Student: The target is a type 1 glutamine amidotransferase domain-containing protein from Aeromicrobium.

Target sequence: MSTLNGTKILVLTSQEGVEKAELEQPLAAIRDAGGTAVHAAPKVEPVQSMVGDTDKDSTFDPDVAIADVQVADYDALVIPGGTVNADHVRADAASVALVTAFVEAKKPVAAICHGPWALVEAAVLPGKTLTSFPSLRTDITNAGGTWVDETVFHCPGNDWDLITSRNPDDLEAFNAKIVEVVGARGPRI

Starting minibinder sequence: VPPTPADRVLAQVDPAKLAAAQREMARLVREGTRSQYRKKFREIKRKYRLTVNAVFTILVRAATQ

The two are predicted to dock like this:
């Protein structure tokens, strides 16, 4: 169906705390659609995943350190959740710099669950409408965003696409919207 | 040790412009907040006519030192 042939999508995590499904399923969905999915972390060392924020699960081997990313080589950014992961990401200046660079490049950004904390920290939410894990509603509102309760929400406002979802149950819709929006733009416009 | 792709990006920037941009970004990281990154990114990109890769590399290196 939708083809991501020739597209390259970066997935950003910290070194620990990512919700396993929110990393694993977007990586698989991008690859299944013919795209290249690249996992960035602060260090090229194993990333510890979690299930339900409490149970450690498998590790993942990132492909590139954040500091070594060439933003021009990527078509979109995906920010998984997991409470510990999202807290570390928003606290990491390099990660926030990466988010800033993608927004300034007008490239699509997708964020799920607690992942939008990175957008709060980068101060990119005025004029944007989005969903998230429900506990972020006040944070998003205080940061100038408009919060909605939707399985997936695509906001094209301010000349950059934002795709958001709430939790792992939303992943099918989340991933389908990523493929749709990024596929329609084509490689590195 | 061979240069990284990021090293090659910065090598293409005029040395005086690179030094000035590095000083501005180091100051931002030291004294500013992450909410200010977007505005400074845009300013430096325009002021020194830099690519997205160059501005990101300057910022992220300032942030990781």
């Amino acid at each position: 169906m939708s083809t991501l042939n020739g597209t390259k999508i970066l997935v950003l995590t910290s070194q620990e705390g990512v919700e396993k499904a929110e990393l694993e399923q977007p990586l698989a969905a991008i690859r299944d659609a013919g795209g290249t999915a690249v996992h960035a972390a602060p260090k090229v060392e194993p990333v510890q995943s979690m299930v339900g924020d409490t149970d450690k699960d498998s590790t993942f081997d990132p492909d590139v350190a954040i500091a070594d990313v060439q933003v021009a080589d990527y078509d979109a950014l995906v920010i998984p959740g997991g409470t510990v992961n999202a807290d570390h990401v928003r606290a990491d200046a390099a990660s926030v710099a990466l988010v800033t660079a993608f927004v300034e490049a007008k490239k699509p950004v997708a964020a799920i669950c607690h992942g939008p904390w990175a957008l709060v920290e980068a101060a990119v939410l005025p004029g944007k409408t989005l969903t998230s894990f429900p506990s972020l509603r006040t944070d998003i509102t205080n940061a100038g965003g408009t919060w909605v309760d939707e399985t997936v929400f695509h906001c094209p406002g301010n000349d950059w696409d934002l795709i958001t979802s709430r939790n792992p149950d939303d992943l099918e819709a989340f991933n389908a919207k990523i493929v749709e929006v990024v596929g329609a733009r084509g490689p590195r416009i | 040790v061979p240069p990284t792709p990021a090293d090659r990006v910065l090598a293409q920037v005029d040395p005086a412009k690179l030094a000035a941009a590095q000083r501005e970004m180091a100051r931002l990281v030291r004294e500013g907040t992450r909410s200010q990154y977007r505005k400074k990114f845009r300013e430096i990109k325009r002021k020194y006519r830099l690519t997205v890769n160059a501005v990101f590399t300057i910022l992220v290196r300032a942030a990781t030192q």

All structures and binding effects here come from computation rather than measurement.

In the first candidate, p.Arg38Trp replaces a binder helix 3 arginine that touches target Thr100 and Val124 and forms a salt bridge with Glu104. Should it be avoided?

Tutor: Yes, predicted binding drops sharply. Tryptophan lies against target Ala93, Val96, Ala97 and Ala122 and hydrogen-bonds to the Glu121 backbone. It may crowd binder Tyr37, which loses contact with target Ala97. The starting design remains the incumbent.

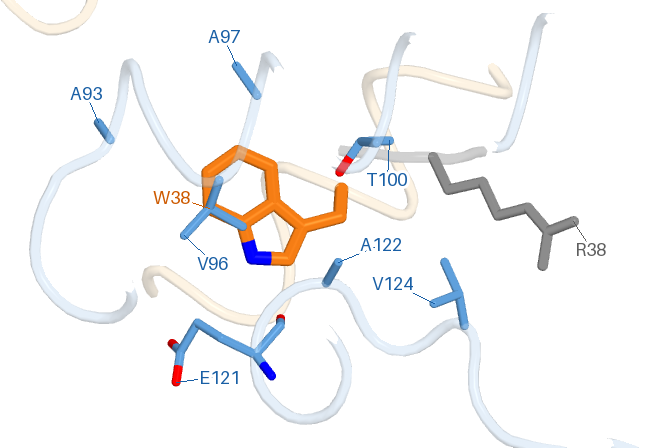
The p.Arg38Trp site, with the old side chain gray, the new one orange, and target residues including Val96, Thr100 and Glu121 blue. The close-ups each come from a single predicted structure, whose polar contacts are dashed; the text follows the consensus of the predictions, so the two can differ.

Student: Binder Tyr37 rests on target Ala93, Val96 and Ala97. Could p.Tyr37Trp cost the binder some of its grip?

Tutor: No, the modelled grip tightens, and this candidate becomes the incumbent. Tryptophan meets the same residues, and its broader ring perhaps covers their small nonpolar side chains more fully.

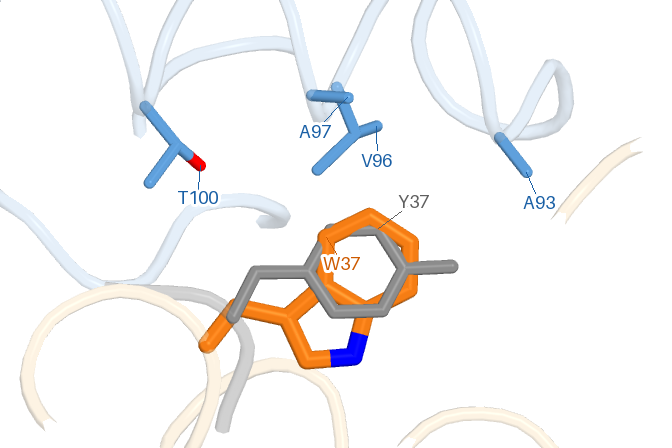
The p.Tyr37Trp mutation beside target Ala93, Val96, Ala97 and Thr100.

Student: Binder Arg34, in helix 3, touches target Val96 and pairs its charge with Glu121. Is p.Arg34Tyr likely to gain or lose affinity?

Tutor: Likely neither; predicted affinity holds, and the incumbent stays. Tyrosine lies against both residues, so ring packing may compensate for the missing salt bridge.

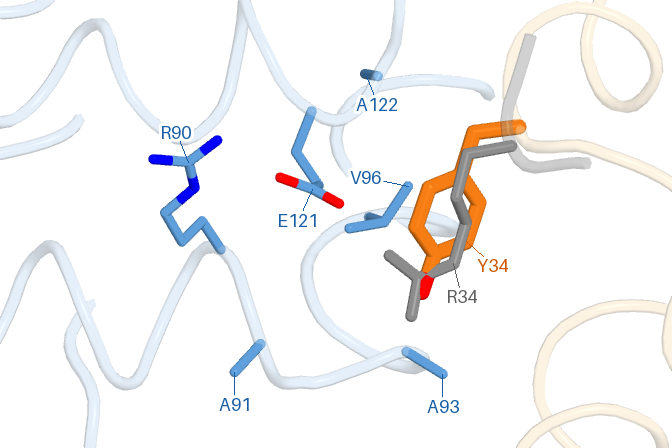
The p.Arg34Tyr mutation near target Arg90, Val96 and Glu121.

Student: Binder Ala6, in helix 1, only grazes target Ala67, Asp68 and Gln70. Is binding enhanced by p.Ala6Leu?

Tutor: No, it is predicted to diminish. Leucine presses on target Asp68, a poor partner for a greasy side chain. It may also nudge the binder, since its Asn53 loses a hydrogen bond to target Gln70.

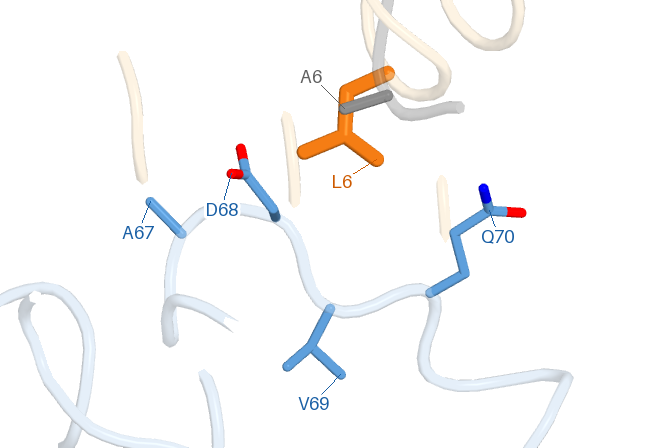
The p.Ala6Leu mutation beside target Ala67, Asp68 and Gln70.

Student: In the incumbent, binder Arg38 contacts target Thr100 and Val124 and makes a salt bridge with Glu104. Should p.Arg38Ala be avoided?

Tutor: No, it boosts computed binding. Alanine hardly reaches the target, but binder Arg34 gains hydrogen bonds to the backbone of target Arg90 and Ala91. Less bulk may let the helix settle better, which would fit tryptophan's poor showing here. The incumbent is now p.Tyr37Trp/p.Arg38Ala.

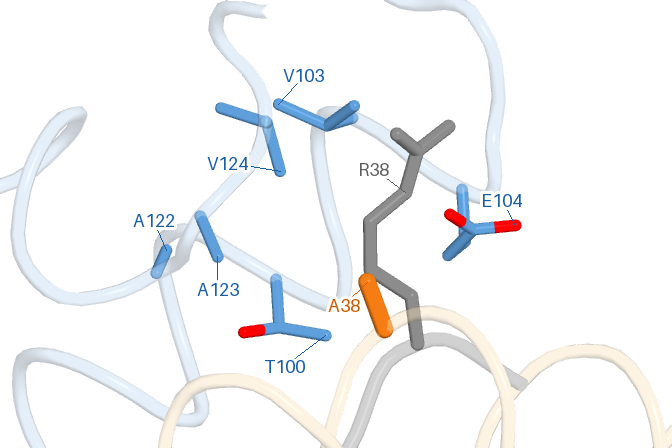
The p.Arg38Ala mutation facing target Thr100, Glu104 and Val124.

Student: Binder Phe56, in helix 4, nestles among target Val69, Val71, Ala97, Leu98 and Ala101. Could p.Phe56Leu cost some grip?

Tutor: Yes, the predicted grip loosens greatly. Leucine keeps those contacts except Val69, probably underfilling this hydrophobic pocket. The binder also loses its salt bridge to target Glu121 and its hydrogen bond to Gln70.

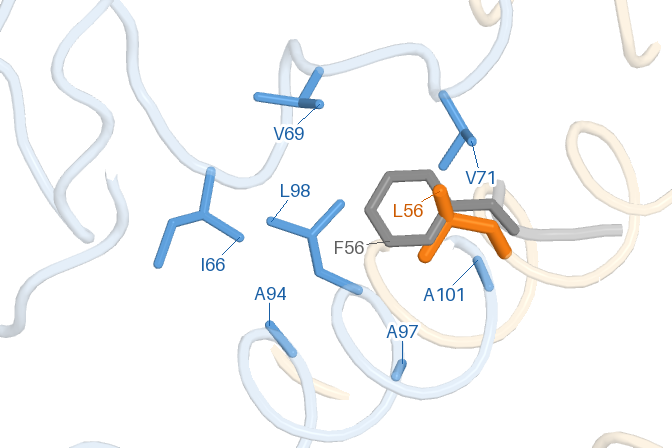
The p.Phe56Leu mutation among target Val69, Val71, Leu98 and Ala101.

Student: Binder Trp37 covers target Ala93, Val96 and Ala97. Assess whether reverting it, with p.Trp37Tyr, is likely to gain or lose affinity.

Tutor: Likely neither; affinity is expected to hold. Tyrosine covers the same patch and also reaches target Thr100. Tryptophan's earlier advantage may therefore depend on the neighboring binder residue 38, now alanine. The incumbent keeps Trp37.

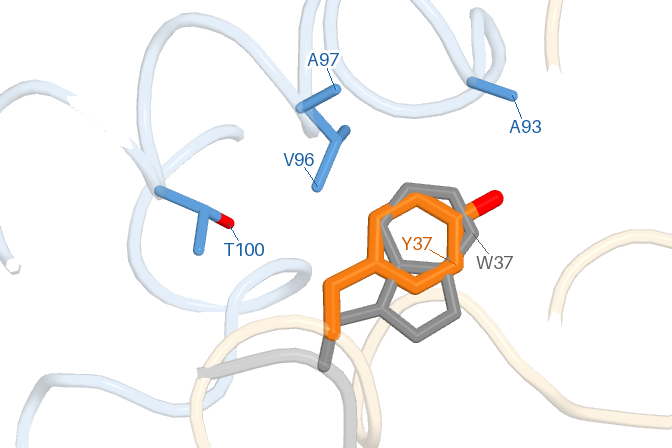
The p.Trp37Tyr mutation over target Ala93, Val96, Ala97 and Thr100.

Student: Binder Thr33 sits in a loop, without lasting contact with the target. Does p.Thr33Ser enhance binding?

Tutor: No, modelled binding is essentially unaltered. Serine makes no consistent contact either, so the lost methyl group probably matters little. Threonine stays.

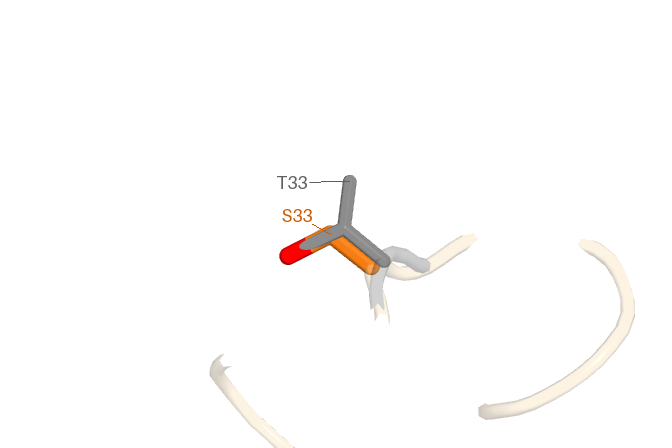
The p.Thr33Ser mutation, with no target residue near enough to show.

Student: Binder Phe56 occupies the pocket lined by target Val69, Val71, Ala97, Leu98 and Ala101. Should p.Phe56Tyr be avoided?

Tutor: Yes, predicted binding drops, even though tyrosine retains those contacts and adds a hydrogen bond to the backbone of target Ile66. Stripping water from the hydroxyl to bury it may cost more than that bond repays.

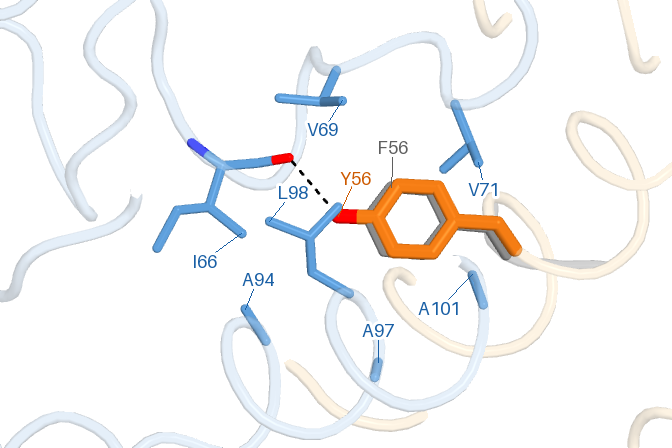
The p.Phe56Tyr mutation among target Ile66, Val69, Val71 and Leu98.

Student: Binder Val52, in helix 4, leans on target Val71 and Ala72. Could p.Val52Thr weaken the grip?

Tutor: Yes, the computed grip loosens. Threonine keeps target Val71 but loses Ala72. It resembles valine in shape, so the likely trouble is a hydroxyl replacing a methyl against a nonpolar surface.

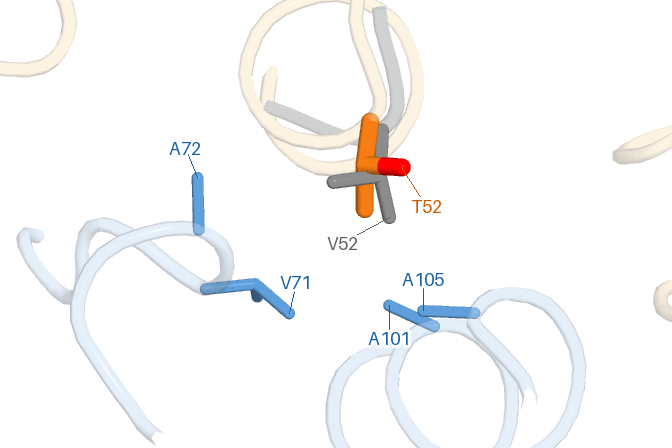
The p.Val52Thr mutation beside target Val71, Ala72, Ala101 and Ala105.

Student: Binder Arg34 now hydrogen-bonds to the backbone of target Arg90 and Ala91, touches Ala93 and Val96, and forms a salt bridge with Glu121. Is p.Arg34Gln likely to gain or lose affinity?

Tutor: Likely to lose a great deal, the prediction says. Glutamine hydrogen-bonds to target Glu121 and the Arg90 backbone and still meets Val96, but gives up Ala91 and Ala93. It probably suffers from having neither arginine's charge nor tyrosine's broad ring.

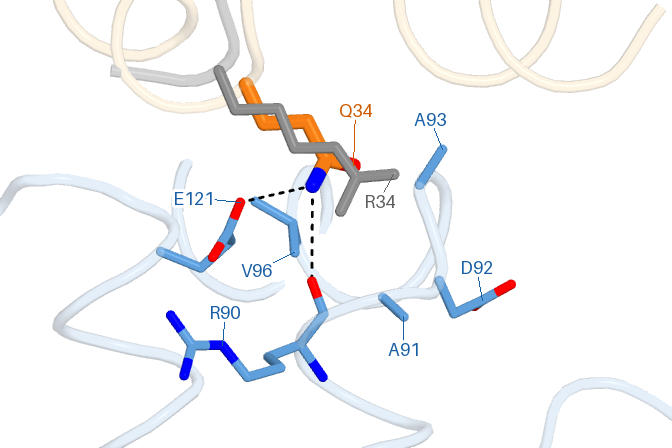
The p.Arg34Gln mutation near target Arg90, Ala91, Val96 and Glu121.

Student: Binder Leu59, in helix 4, touches target Ala97. Is binding enhanced by p.Leu59Phe?

Tutor: No, predicted binding is diminished. Phenylalanine adds contact with target Ala93, but binder Trp37 shifts off target Ala97 toward Ala91 and Asp92, and binder Arg34 loses its hydrogen bonds to the target backbone. The larger side chain seems to displace its neighbors.

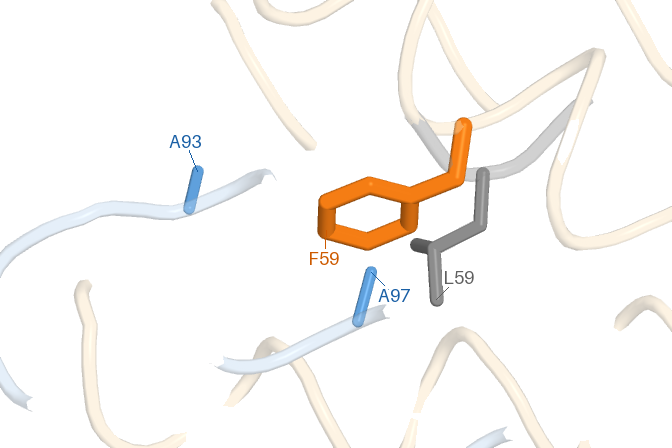
The p.Leu59Phe mutation facing target Ala93 and Ala97.

Student: The ring of binder Phe56 spans from target Val69 and Val71 to Ala97, Leu98 and Ala101. Should p.Phe56His be avoided?

Tutor: Yes, modelled binding drops. Histidine holds on to target Val71, Leu98 and Ala101 but misses Val69 and Ala97. Its ring is flat, yet probably too small and polar to match phenylalanine here.

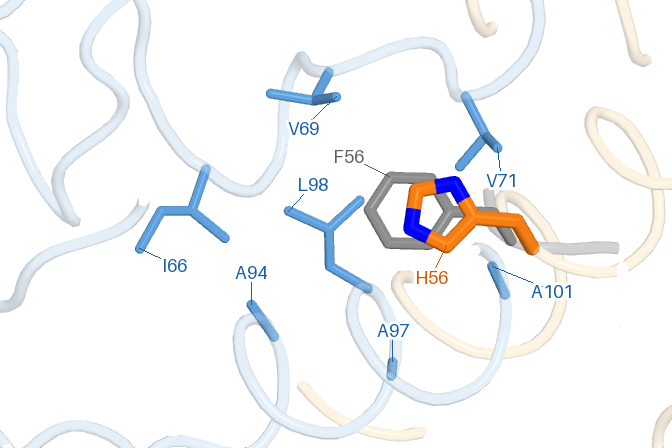
The p.Phe56His mutation among target Val69, Val71, Ala97 and Leu98.

Student: Could p.Phe56Ile, in that same nonpolar target pocket, cost the binder some grip?

Tutor: Yes, the grip is predicted to loosen severely. No reliable bound arrangement emerges, so there are no contacts to explain it. Isoleucine branches close to the backbone and may be unable to reach where the ring does.

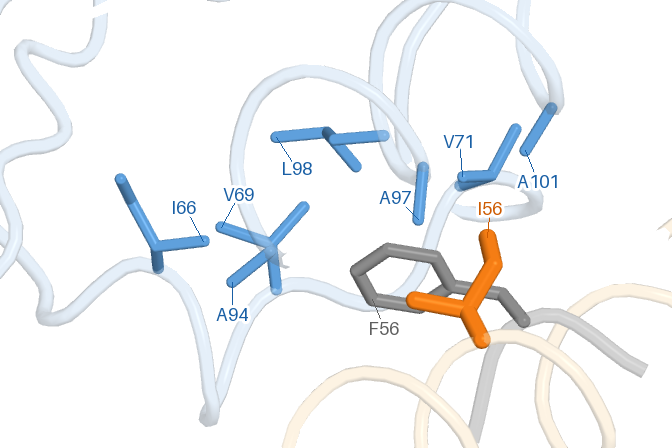
The p.Phe56Ile mutation with target Val69, Val71, Leu98 and Ala101.

Student: Binder Ser35, in helix 3, just brushes target Ala123. Assess whether p.Ser35Lys is likely to gain or lose affinity.

Tutor: Likely neither; computed affinity is about level, so serine stays. Lysine rests against target Ala123, while binder Arg34 loses its hydrogen bond to target Ala91 and its packing against Glu121. The gain and losses may cancel.

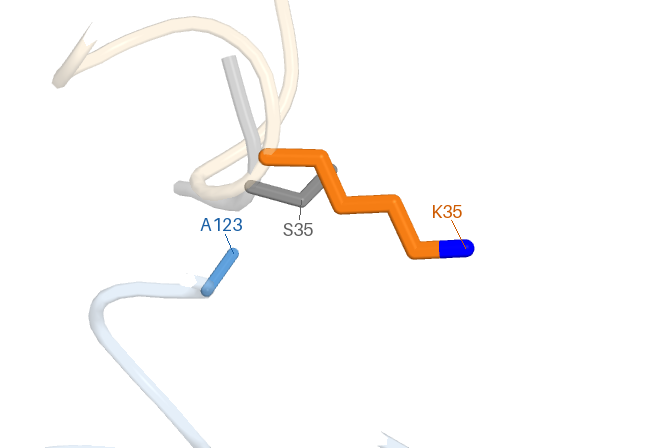
The p.Ser35Lys mutation beside target Ala123.

Student: Binder Phe56 has the target's valines, alanines and Leu98 around it. Does p.Phe56Arg enhance binding?

Tutor: No, predicted binding is greatly diminished, and the binder cannot be placed with confidence. Contacts offer no explanation, but burying a charge among hydrocarbon side chains is generally costly.

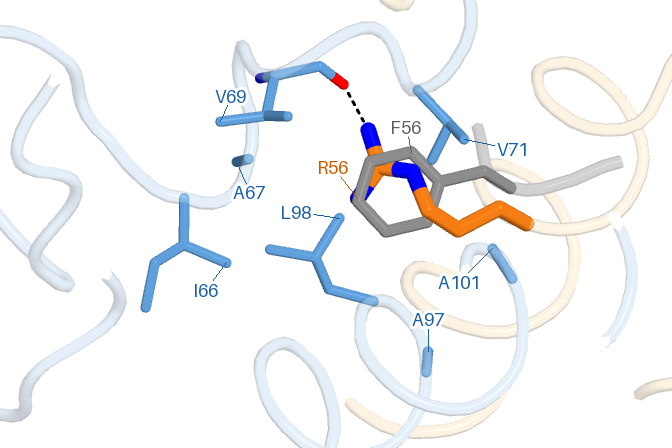
The p.Phe56Arg mutation with target Val69, Val71, Ala97 and Leu98.

Student: Binder Phe41, in helix 3, lies across target Thr100, Ala101 and Glu104. Should p.Phe41Arg be avoided?

Tutor: Yes, computed binding drops steeply. Arginine might seem a partner for target Glu104, but the complex is too uncertain to read contacts from. Plausibly this spot needs the ring's nonpolar cover more than another charge.

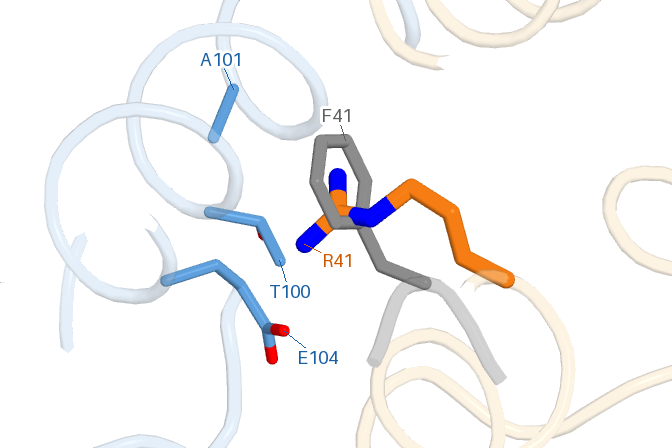
The p.Phe41Arg mutation with target Thr100, Ala101 and Glu104.

Student: Binder Arg34 reaches the target backbone at Arg90 and Ala91, as well as Ala93, Val96 and Glu121. Could p.Arg34Val cost some grip?

Tutor: Yes, the modelled grip loosens greatly. Valine still touches target Val96 and Glu121, but the salt bridge and backbone hydrogen bonds are gone. Unlike tyrosine, it is probably too small to compensate through packing.

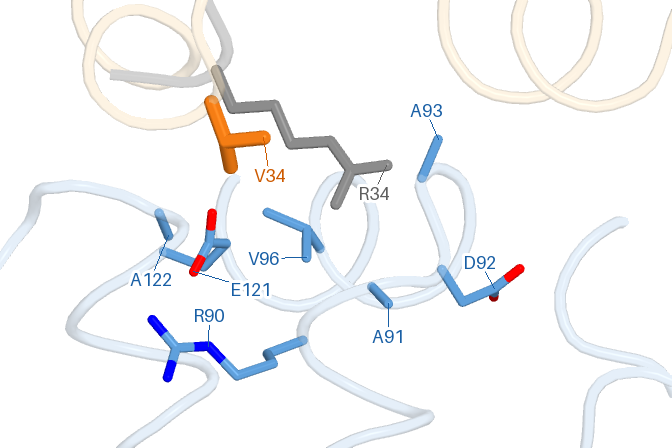
The p.Arg34Val mutation near target Arg90, Ala91, Val96 and Glu121.

Student: Which design comes out best overall?

Tutor: The incumbent, p.Tyr37Trp/p.Arg38Ala. It is predicted to bind far better than the starting design, and its interface is modelled with confidence.

Final sequence: VPPTPADRVLAQVDPAKLAAAQREMARLVREGTRSQWAKKFREIKRKYRLTVNAVFTILVRAATQ

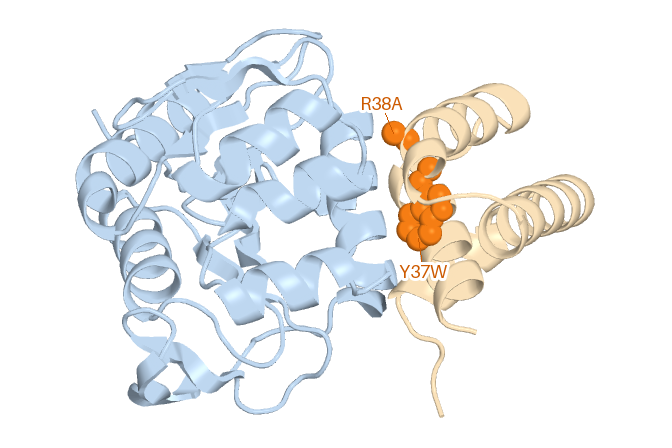
The whole final complex, with the target pale blue, the binder pale orange, and the side chains changed by p.Tyr37Trp/p.Arg38Ala as orange spheres.

Student: So what does this target want from a binder?

Tutor: The predictions favor closely fitted nonpolar side chains from binder helices 3 and 4. Binder Phe56 suits the pocket of target Val69, Val71, Ala97, Leu98 and Ala101 better than any replacement tried: the more polar rings do worse, and leucine, isoleucine and arginine far worse. Around it, the binder does best with Phe41, Val52 and Leu59, and with an aromatic ring at 37 over target Ala93, Val96 and Ala97. A small residue is favored at binder position 38, even at the price of a salt bridge, and with alanine there, tryptophan and tyrosine serve about equally at 37.

Polar contacts border this patch. Binder Arg34 engages target Glu121 and the backbone of Arg90 and Ala91, although tyrosine matches it in the design that still carries Arg38. Binder Asn53 bonds to target Gln70 and the backbone of Val71 and Ala72, and binder Arg42 pairs with target Glu104, but no candidate tests either position.

On the binder, the predictions argue against extra bulk at 6, 38 and 59, added polarity at 52 and 56, arginine in place of Phe41 or Phe56, and glutamine or valine at 34. A new contact is no guarantee of better predicted binding, especially when neighboring side chains lose theirs.